Mutating a nanobody against a protein from an uncultured soil bacterium

The surface that the nanobody covers is made of strands, loops and a piece of helix, with charged side chains lying beside hydrophobic ones. It belongs to a protein, or possibly one domain of a protein, from an uncultured bacterium in the Metasoil fosmid assembly. All structures and outcomes described here are computed predictions, not experimental measurements.

Target sequence: MSGRKFQIVVLDRGFVYAGHVAIEGDWVDIEDAINLRYWGTTRGLGQLALEGPTDGTKIDRVGHVRAPIRALISLIDTREESWTQS

Starting nanobody: QVKLQESGGGLVQPGESLTLSCAVSVRIRVSDLLGWYRQAPGKQREMVASIDFVGSTNYLDSVKGRFTVSRDNTKNTVKLQMNSLKPEDTAIYYCNANIMSRSDEYDYWGQGTQVTVSS

Backbone model:
Amino acid sequence: MSGRKFQIVVLDRGFVYAGHVAIEGDWVDIEDAINLRYWGTTRGLGQLALEGPTDGTKIDRVGHVRAPIRALISLIDTREESWTQS
Amino acid sequence: QVKLQESGGGLVQPGESLTLSCAVSVRIRVSDLLGWYRQAPGKQREMVASIDFVGSTNYLDSVKGRFTVSRDNTKNTVKLQMNSLKPEDTAIYYCNANIMSRSDEYDYWGQGTQVTVSS
């Protein structure tokens, strides 16, 4: 319950975010969030999760996102060293 | 809470180079925007360069091609390489961090470092 995980979040209608995720009741809550506008990968979101952004990755800064849990398609664990270095 | 410490300013001749560096006191997050602003006497502070987490940059038109912003997320630093300096680049240069938190957006500033290009 203590810390949020840094995860890639795939939502309904094809929205893809990354950030610090918590499930709060019927909501997916994403802090420090970015939208992954262009992945920039040859091996999909798994590559992003394990290896982090590439030269082709483009993001939009969002900050905070909440979505109904019914909109959640998948949560993808990341290799944190590849993203935040914390 | 967030502290920014600049270094690297000084007096140079036209055509010379300087590297400005900024240490950020907190871990840089993926949603943070880092950059450099400058302010000459009697003028408004203007954005010089910005860089997002994945390295996408924006530059003031008058410095594009001469200045390069970079960030090292492992060292929590942002740098501005200033080449082919001109007298009109003379200003106080400020490191900036724009941090988004829930419904708010915050700007944090360093104390500034003077860059003087002799005419």

Numbering is sequential along each chain and follows no antibody scheme. Mutations are always in the binder, and each round modifies the running best, initially the starting design.

Relative to the starting design, Val54Leu + Arg102Gln makes the predicted interaction much weaker. No reliable binding mode remains. Val54 in CDR2 normally rests against target Pro53, Thr57 and Ile59, while Arg102 in CDR3 forms a salt bridge with target Glu31 and a hydrogen bond with target His64. Added bulk, lost charge or both could be responsible.

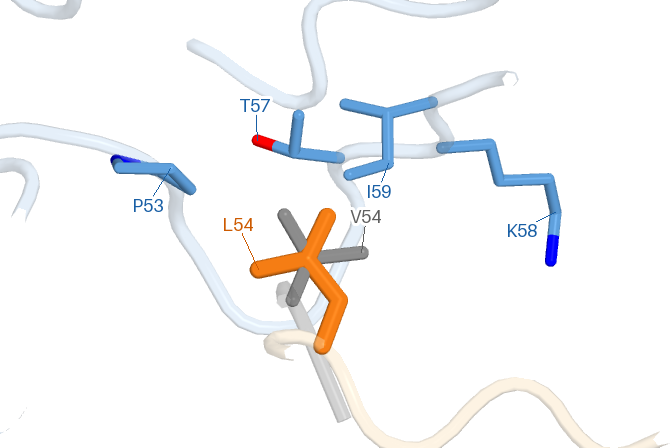
Val54Leu beside target Pro53, Thr57 and Ile59, with the old side chain gray, the new one orange and target residues blue. In every panel, a dashed line is a polar contact in that particular model; the discussion ignores those that don't recur across predictions.

After Val54Ser + Ser56Ala, the binder is predicted to bind more loosely. Ser54 reaches only Ile59 of valine's three target partners, and Ala56 gives up a faint contact with target Lys58. A small polar side chain probably covers this largely nonpolar patch poorly.

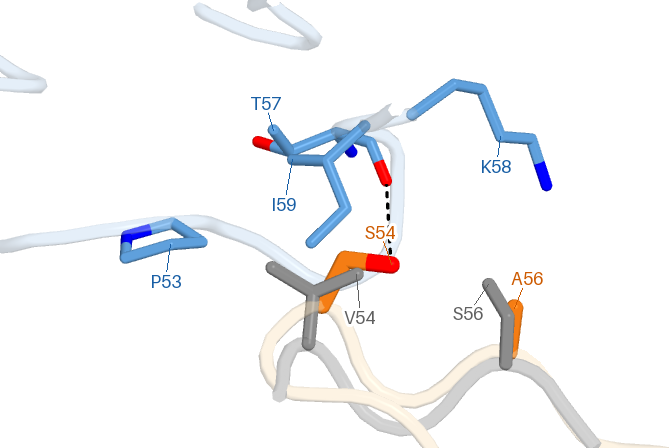
Val54Ser + Ser56Ala near target Pro53, Thr57, Lys58 and Ile59.

Of the running best and the Arg29Leu + Leu33Arg variant, the better predicted binder is the running best. In CDR1, Leu29 still touches target Asp32 but cannot form arginine's salt bridge. Arg33 lies against target Arg61, as leucine did, but brings a like charge that plausibly repels it.

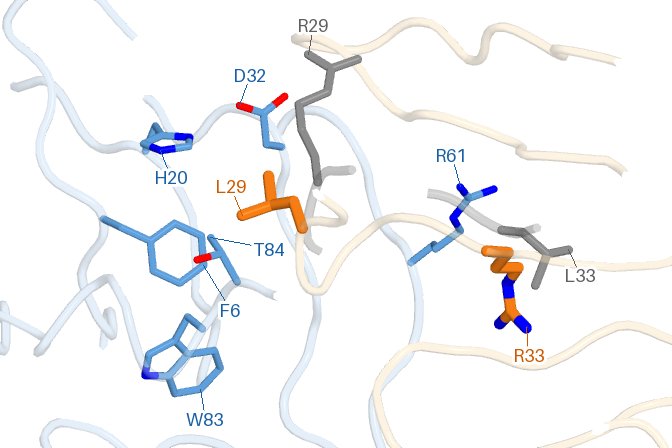
Arg29Leu + Leu33Arg near target Asp32 and Arg61.

Taken alone, the Ser31Leu + Leu33Ile variant is expected to bind about as tightly as the running best. Leu31 keeps serine's contact with target Asp32 and its hydrogen bond to target Arg61, which uses the binder's backbone and so needs no particular side chain. Ile33 preserves the aliphatic contact with that arginine.

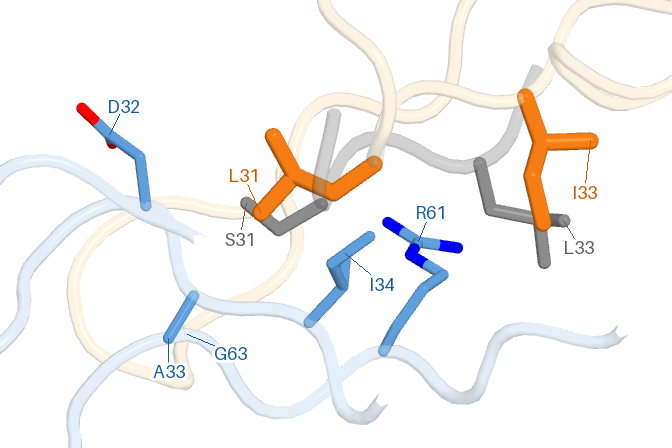
Ser31Leu + Leu33Ile near target Asp32 and Arg61.

Ser31Tyr + Ile99Arg makes the predicted interaction neither stronger nor weaker. Tyr31 retains the backbone bond and also reaches target His20, while position 99 only grazes target Arg61 with either side chain. The salt bridge from binder Arg29 disappears without a net penalty.

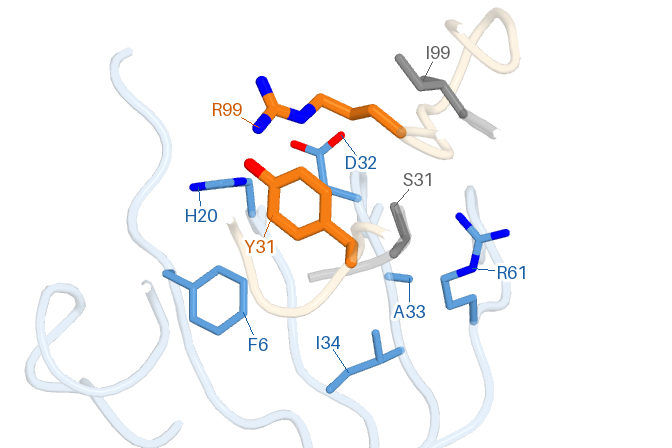
Ser31Tyr + Ile99Arg near target His20, Asp32 and Arg61.

After Leu33Trp + Asn98Gln, the binder is predicted to bind far more loosely, and the model cannot place it with confidence. Both original residues meet target Arg61, leucine by packing and asparagine through backbone and side-chain hydrogen bonds. Enlarging both may crowd the arginine and disturb those bonds.

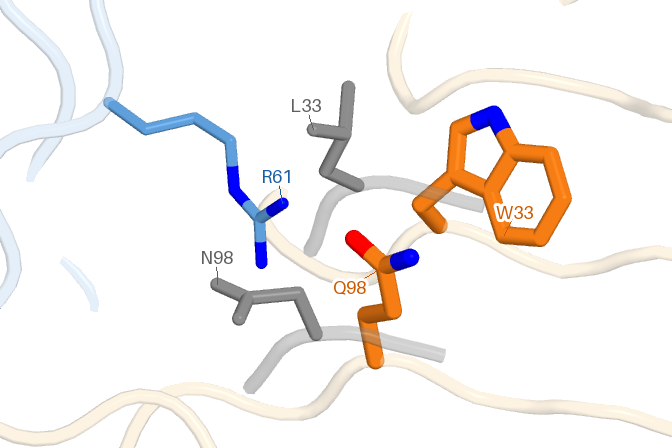
Leu33Trp + Asn98Gln around target Arg61.

Between the running best and the Arg29Gly + Asp52Gly variant, the prediction strongly favors the running best. The variant has no dependable placement. It lacks the side chains that meet target Asp32 and Ile59, and two glycines may also make CDR1 and CDR2 too flexible.

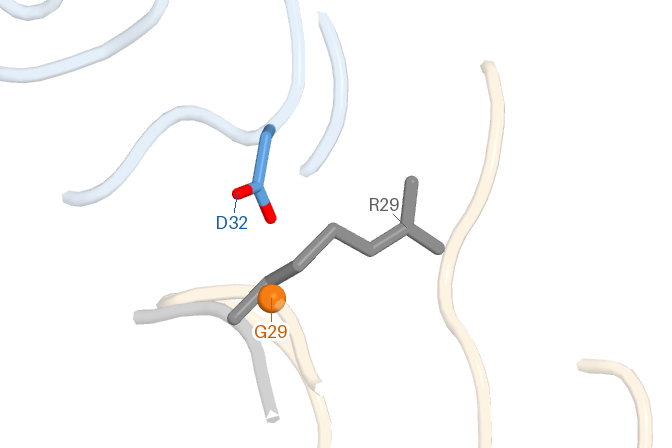
Arg29Gly beside target Asp32.

The Arg29Asn + Arg102His variant may well bind less tightly than the running best, according to the model. Salt bridges to target Asp32 and Glu31 become hydrogen bonds, and His102 loses arginine's contacts with target His64. Relief from the nearby positive charge of target Arg4 apparently does not compensate.

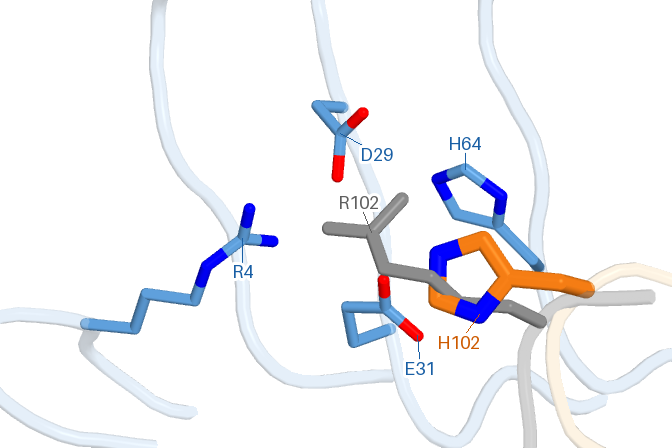
Arg102His near target Arg4, Glu31 and His64.

Relative to the running best, Asp32Pro + Phe53Thr greatly weakens the predicted interaction. No convincing complex forms. Threonine cannot reproduce the aromatic packing of Phe53 on target Trp83. The binder's Asp32 only brushes target Arg61, but proline could distort CDR1 between two contacting residues.

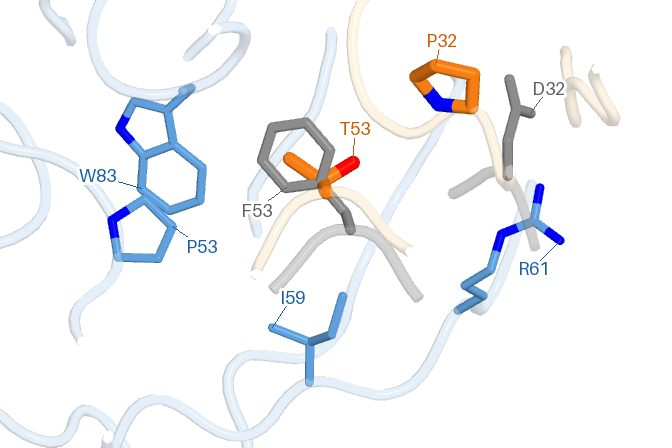
Asp32Pro + Phe53Thr near target Arg61 and Trp83.

After Val30Met + Met100Gly, the binder is expected to bind much more loosely. Its position on the target becomes uncertain. Methionine may be too long for the site that Val30 occupies against target Phe6 and Ile34, and glycine removes the side chain covering target Arg61 and Val62.

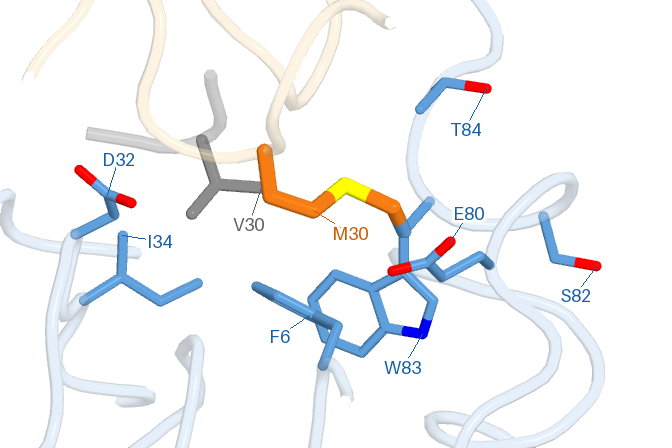
Val30Met near target Phe6, Ile34 and Trp83.

Of the running best and the Arg27Thr + Asp104Arg variant, the better predicted binder is the variant, which becomes the running best. Arg27 hardly reaches target Thr84, whereas the compact threonine settles against target Thr84 and Ser86. Position 104 makes no lasting contact either way, though its charge reversal may matter. Binder Ile28 and Val30 gain backbone pairings with target Gln85 and Trp83, but these also appear in earlier variants that bring no gain.

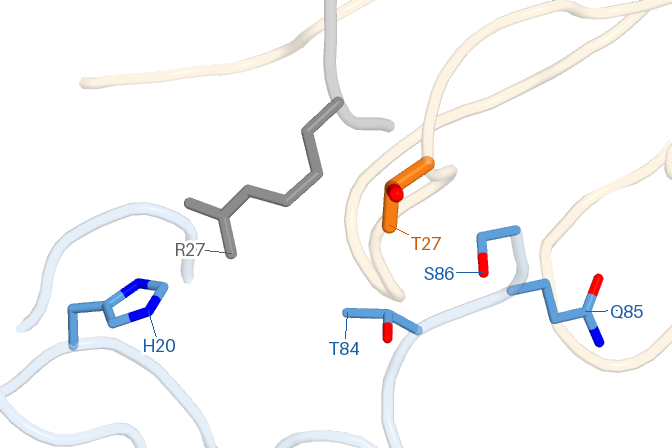
Arg27Thr near target Thr84, Gln85 and Ser86.

Taken alone, the Val26Ile + Ile99Val variant is expected to bind more tightly than the running best, and it is carried forward. Position 26 still only skims target Gln85, and Val99 loses a marginal contact with target Arg61. Binder Arg29 now touches target Thr84, but the contacts do not clearly explain the gain.

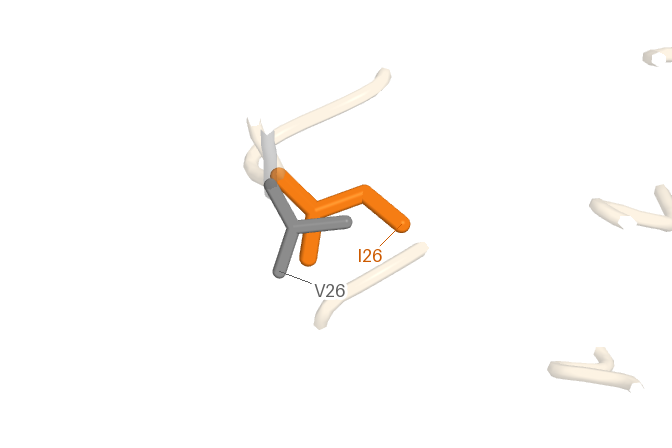
Val26Ile, with no target residue close enough to be drawn.

Val54Tyr + Arg102Ser makes the predicted interaction much weaker, leaving no trustworthy complex. Tyrosine is probably too large for valine's site at target Pro53, Thr57 and Ile59. In the running best, Arg102 now lies against target Met1 and bonds through its backbone to target Asp32, and serine would offer little of that packing.

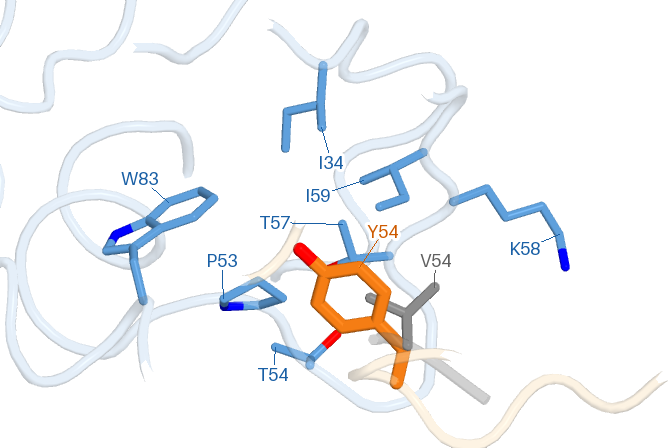
Val54Tyr near target Pro53, Thr57 and Ile59.

After Val54Leu + Ser56Tyr, the binder is predicted to bind far more loosely and again lacks a reliable placement. Tyr56 adds a ring where serine only grazes target Lys58. Leu54 now fares badly with two different partner mutations, suggesting that the patch around target Ile59 has little spare room.

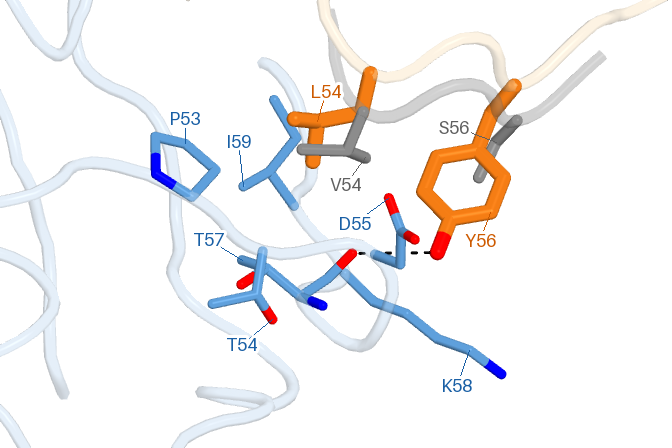
Val54Leu + Ser56Tyr near target Pro53, Thr57, Lys58 and Ile59.

Comparing the running best with the Ile28Ala + Ser101Gly variant, the model prefers the running best. The binder shifts, and both backbone pairings with target Gln85 and Trp83 are lost. Position 101 trades a faint contact with target Asp32 for one with target His64. The isoleucine side chain may help hold CDR1 in shape for pairing.

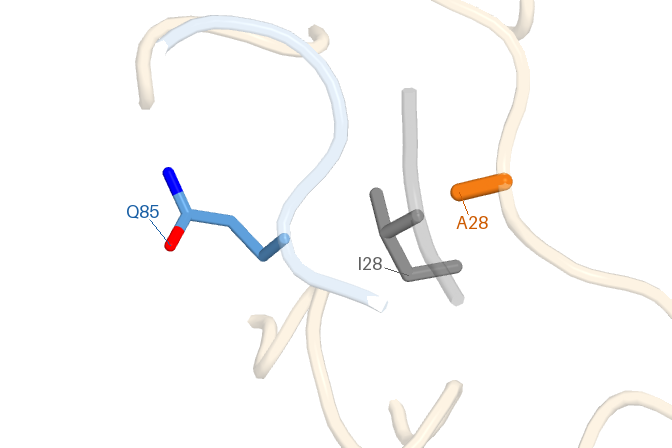
Ile28Ala beside target Gln85.

The Arg29Ser + Met100Leu variant may well bind more tightly in the model, and it becomes the running best. Ser29 only brushes target Trp83 and Thr84, where arginine packed on the latter. Leu100 keeps methionine's current contacts with target Asp32 and Arg61 but leaves target Gly63. Binder Thr27 and framework Asn76 gain hydrogen bonds to target Ser86, and framework Asn73 gains one to target Gln85, although binder Arg71 loses its own. The smaller residue at 29 may let the target's tail settle, but neither mutation is tested alone.

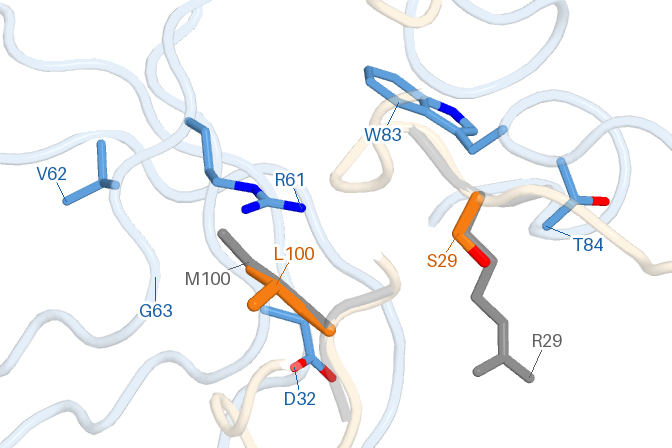
Arg29Ser + Met100Leu near target Asp32, Arg61, Trp83 and Thr84.

Relative to the running best, Ser101Lys + Glu105Gly leaves predicted binding about the same, and is not kept. Lys101, like serine, scarcely touches target Asp32, and Gly105 loses only a glancing contact with target Arg61. Both CDR3 positions appear peripheral.

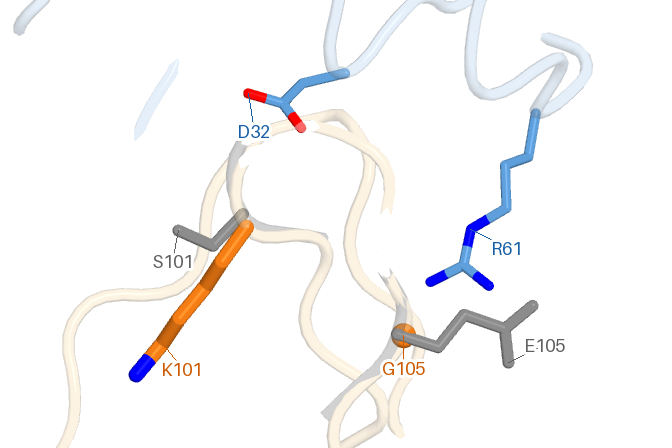
Ser101Lys + Glu105Gly near target Asp32 and Arg61.

After Leu100Trp + Arg102Leu, the binder is predicted to bind more loosely. Trp100 extends its contacts to target Val62 and Gly63, and Leu102 keeps its backbone bond while moving from target Met1 to Glu31. However, binder Ser103 loses hydrogen bonds to the backbone of target Asp32 and Gly63. The extra bulk may disturb CDR3, and leucine is a poor partner for a glutamate.

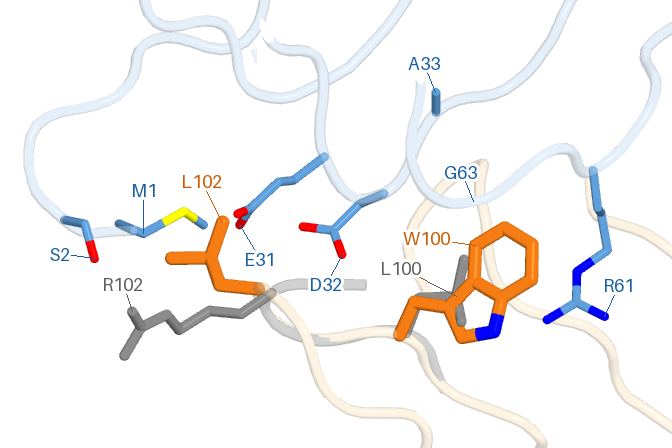
Leu100Trp + Arg102Leu near target Met1, Glu31, Asp32, Arg61 and Gly63.

Of the running best and the Ile28Thr + Leu100Asn variant, the better predicted binder is the running best. Thr28 preserves the backbone pairing with target Gln85, but Asn100 touches only target Asp32 and no longer Arg61. Binder Asn76 also loses its bond to target Ser86. A short polar side chain probably cannot replace leucine against the arginine's hydrocarbon stem.

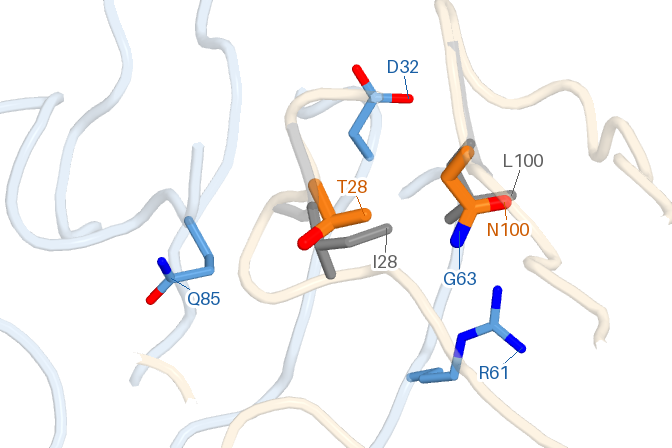
Ile28Thr + Leu100Asn near target Asp32, Arg61 and Gln85.

The best design overall carries Val26Ile + Arg27Thr + Arg29Ser + Ile99Val + Met100Leu + Asp104Arg. It is predicted to bind far better than the start, with a confidently modelled interface.

Final sequence: QVKLQESGGGLVQPGESLTLSCAVSITISVSDLLGWYRQAPGKQREMVASIDFVGSTNYLDSVKGRFTVSRDNTKNTVKLQMNSLKPEDTAIYYCNANVLSRSREYDYWGQGTQVTVSS

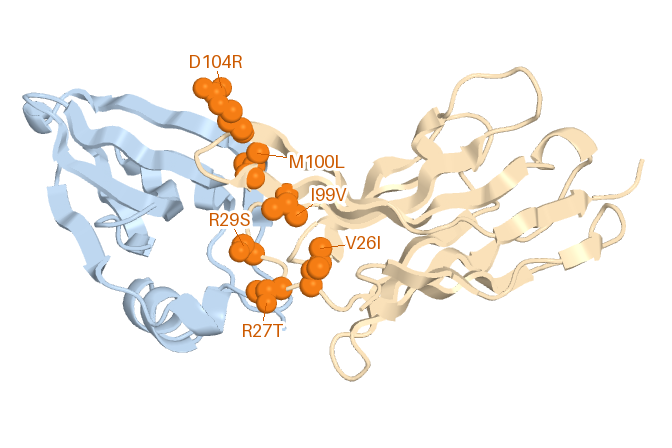
The final complex, with the target pale blue, the binder pale orange and side chains that differ from the start as orange spheres.

Because mutations come in pairs, preferences at single positions remain inferences. Along the target's tail, from Trp83 to Ser86, the predictions favor backbone pairing with binder Ile28 and Val30, compact polar residues at 27 and 29, and hydrogen bonds from framework Asn73 and Asn76. They favor valine at 30 against target Phe6 and Trp83, an aromatic ring at 53 against target Trp83, and valine at 54 against target Pro53, Thr57 and Ile59.

Around target Arg61 and Asp32, the predictions favor medium aliphatic side chains at binder positions 33 and 100, hydrogen bonds from Asn98 and Ser103, and keeping Arg102. Binder positions 31, 99, 101 and 105 appear tolerant, and a salt bridge from 29 is dispensable. The changes to avoid, on these predictions, are larger or polar residues at 54, positive charge or great bulk at 33, glycine or proline within the contacting stretches, and very large or polar residues at 100.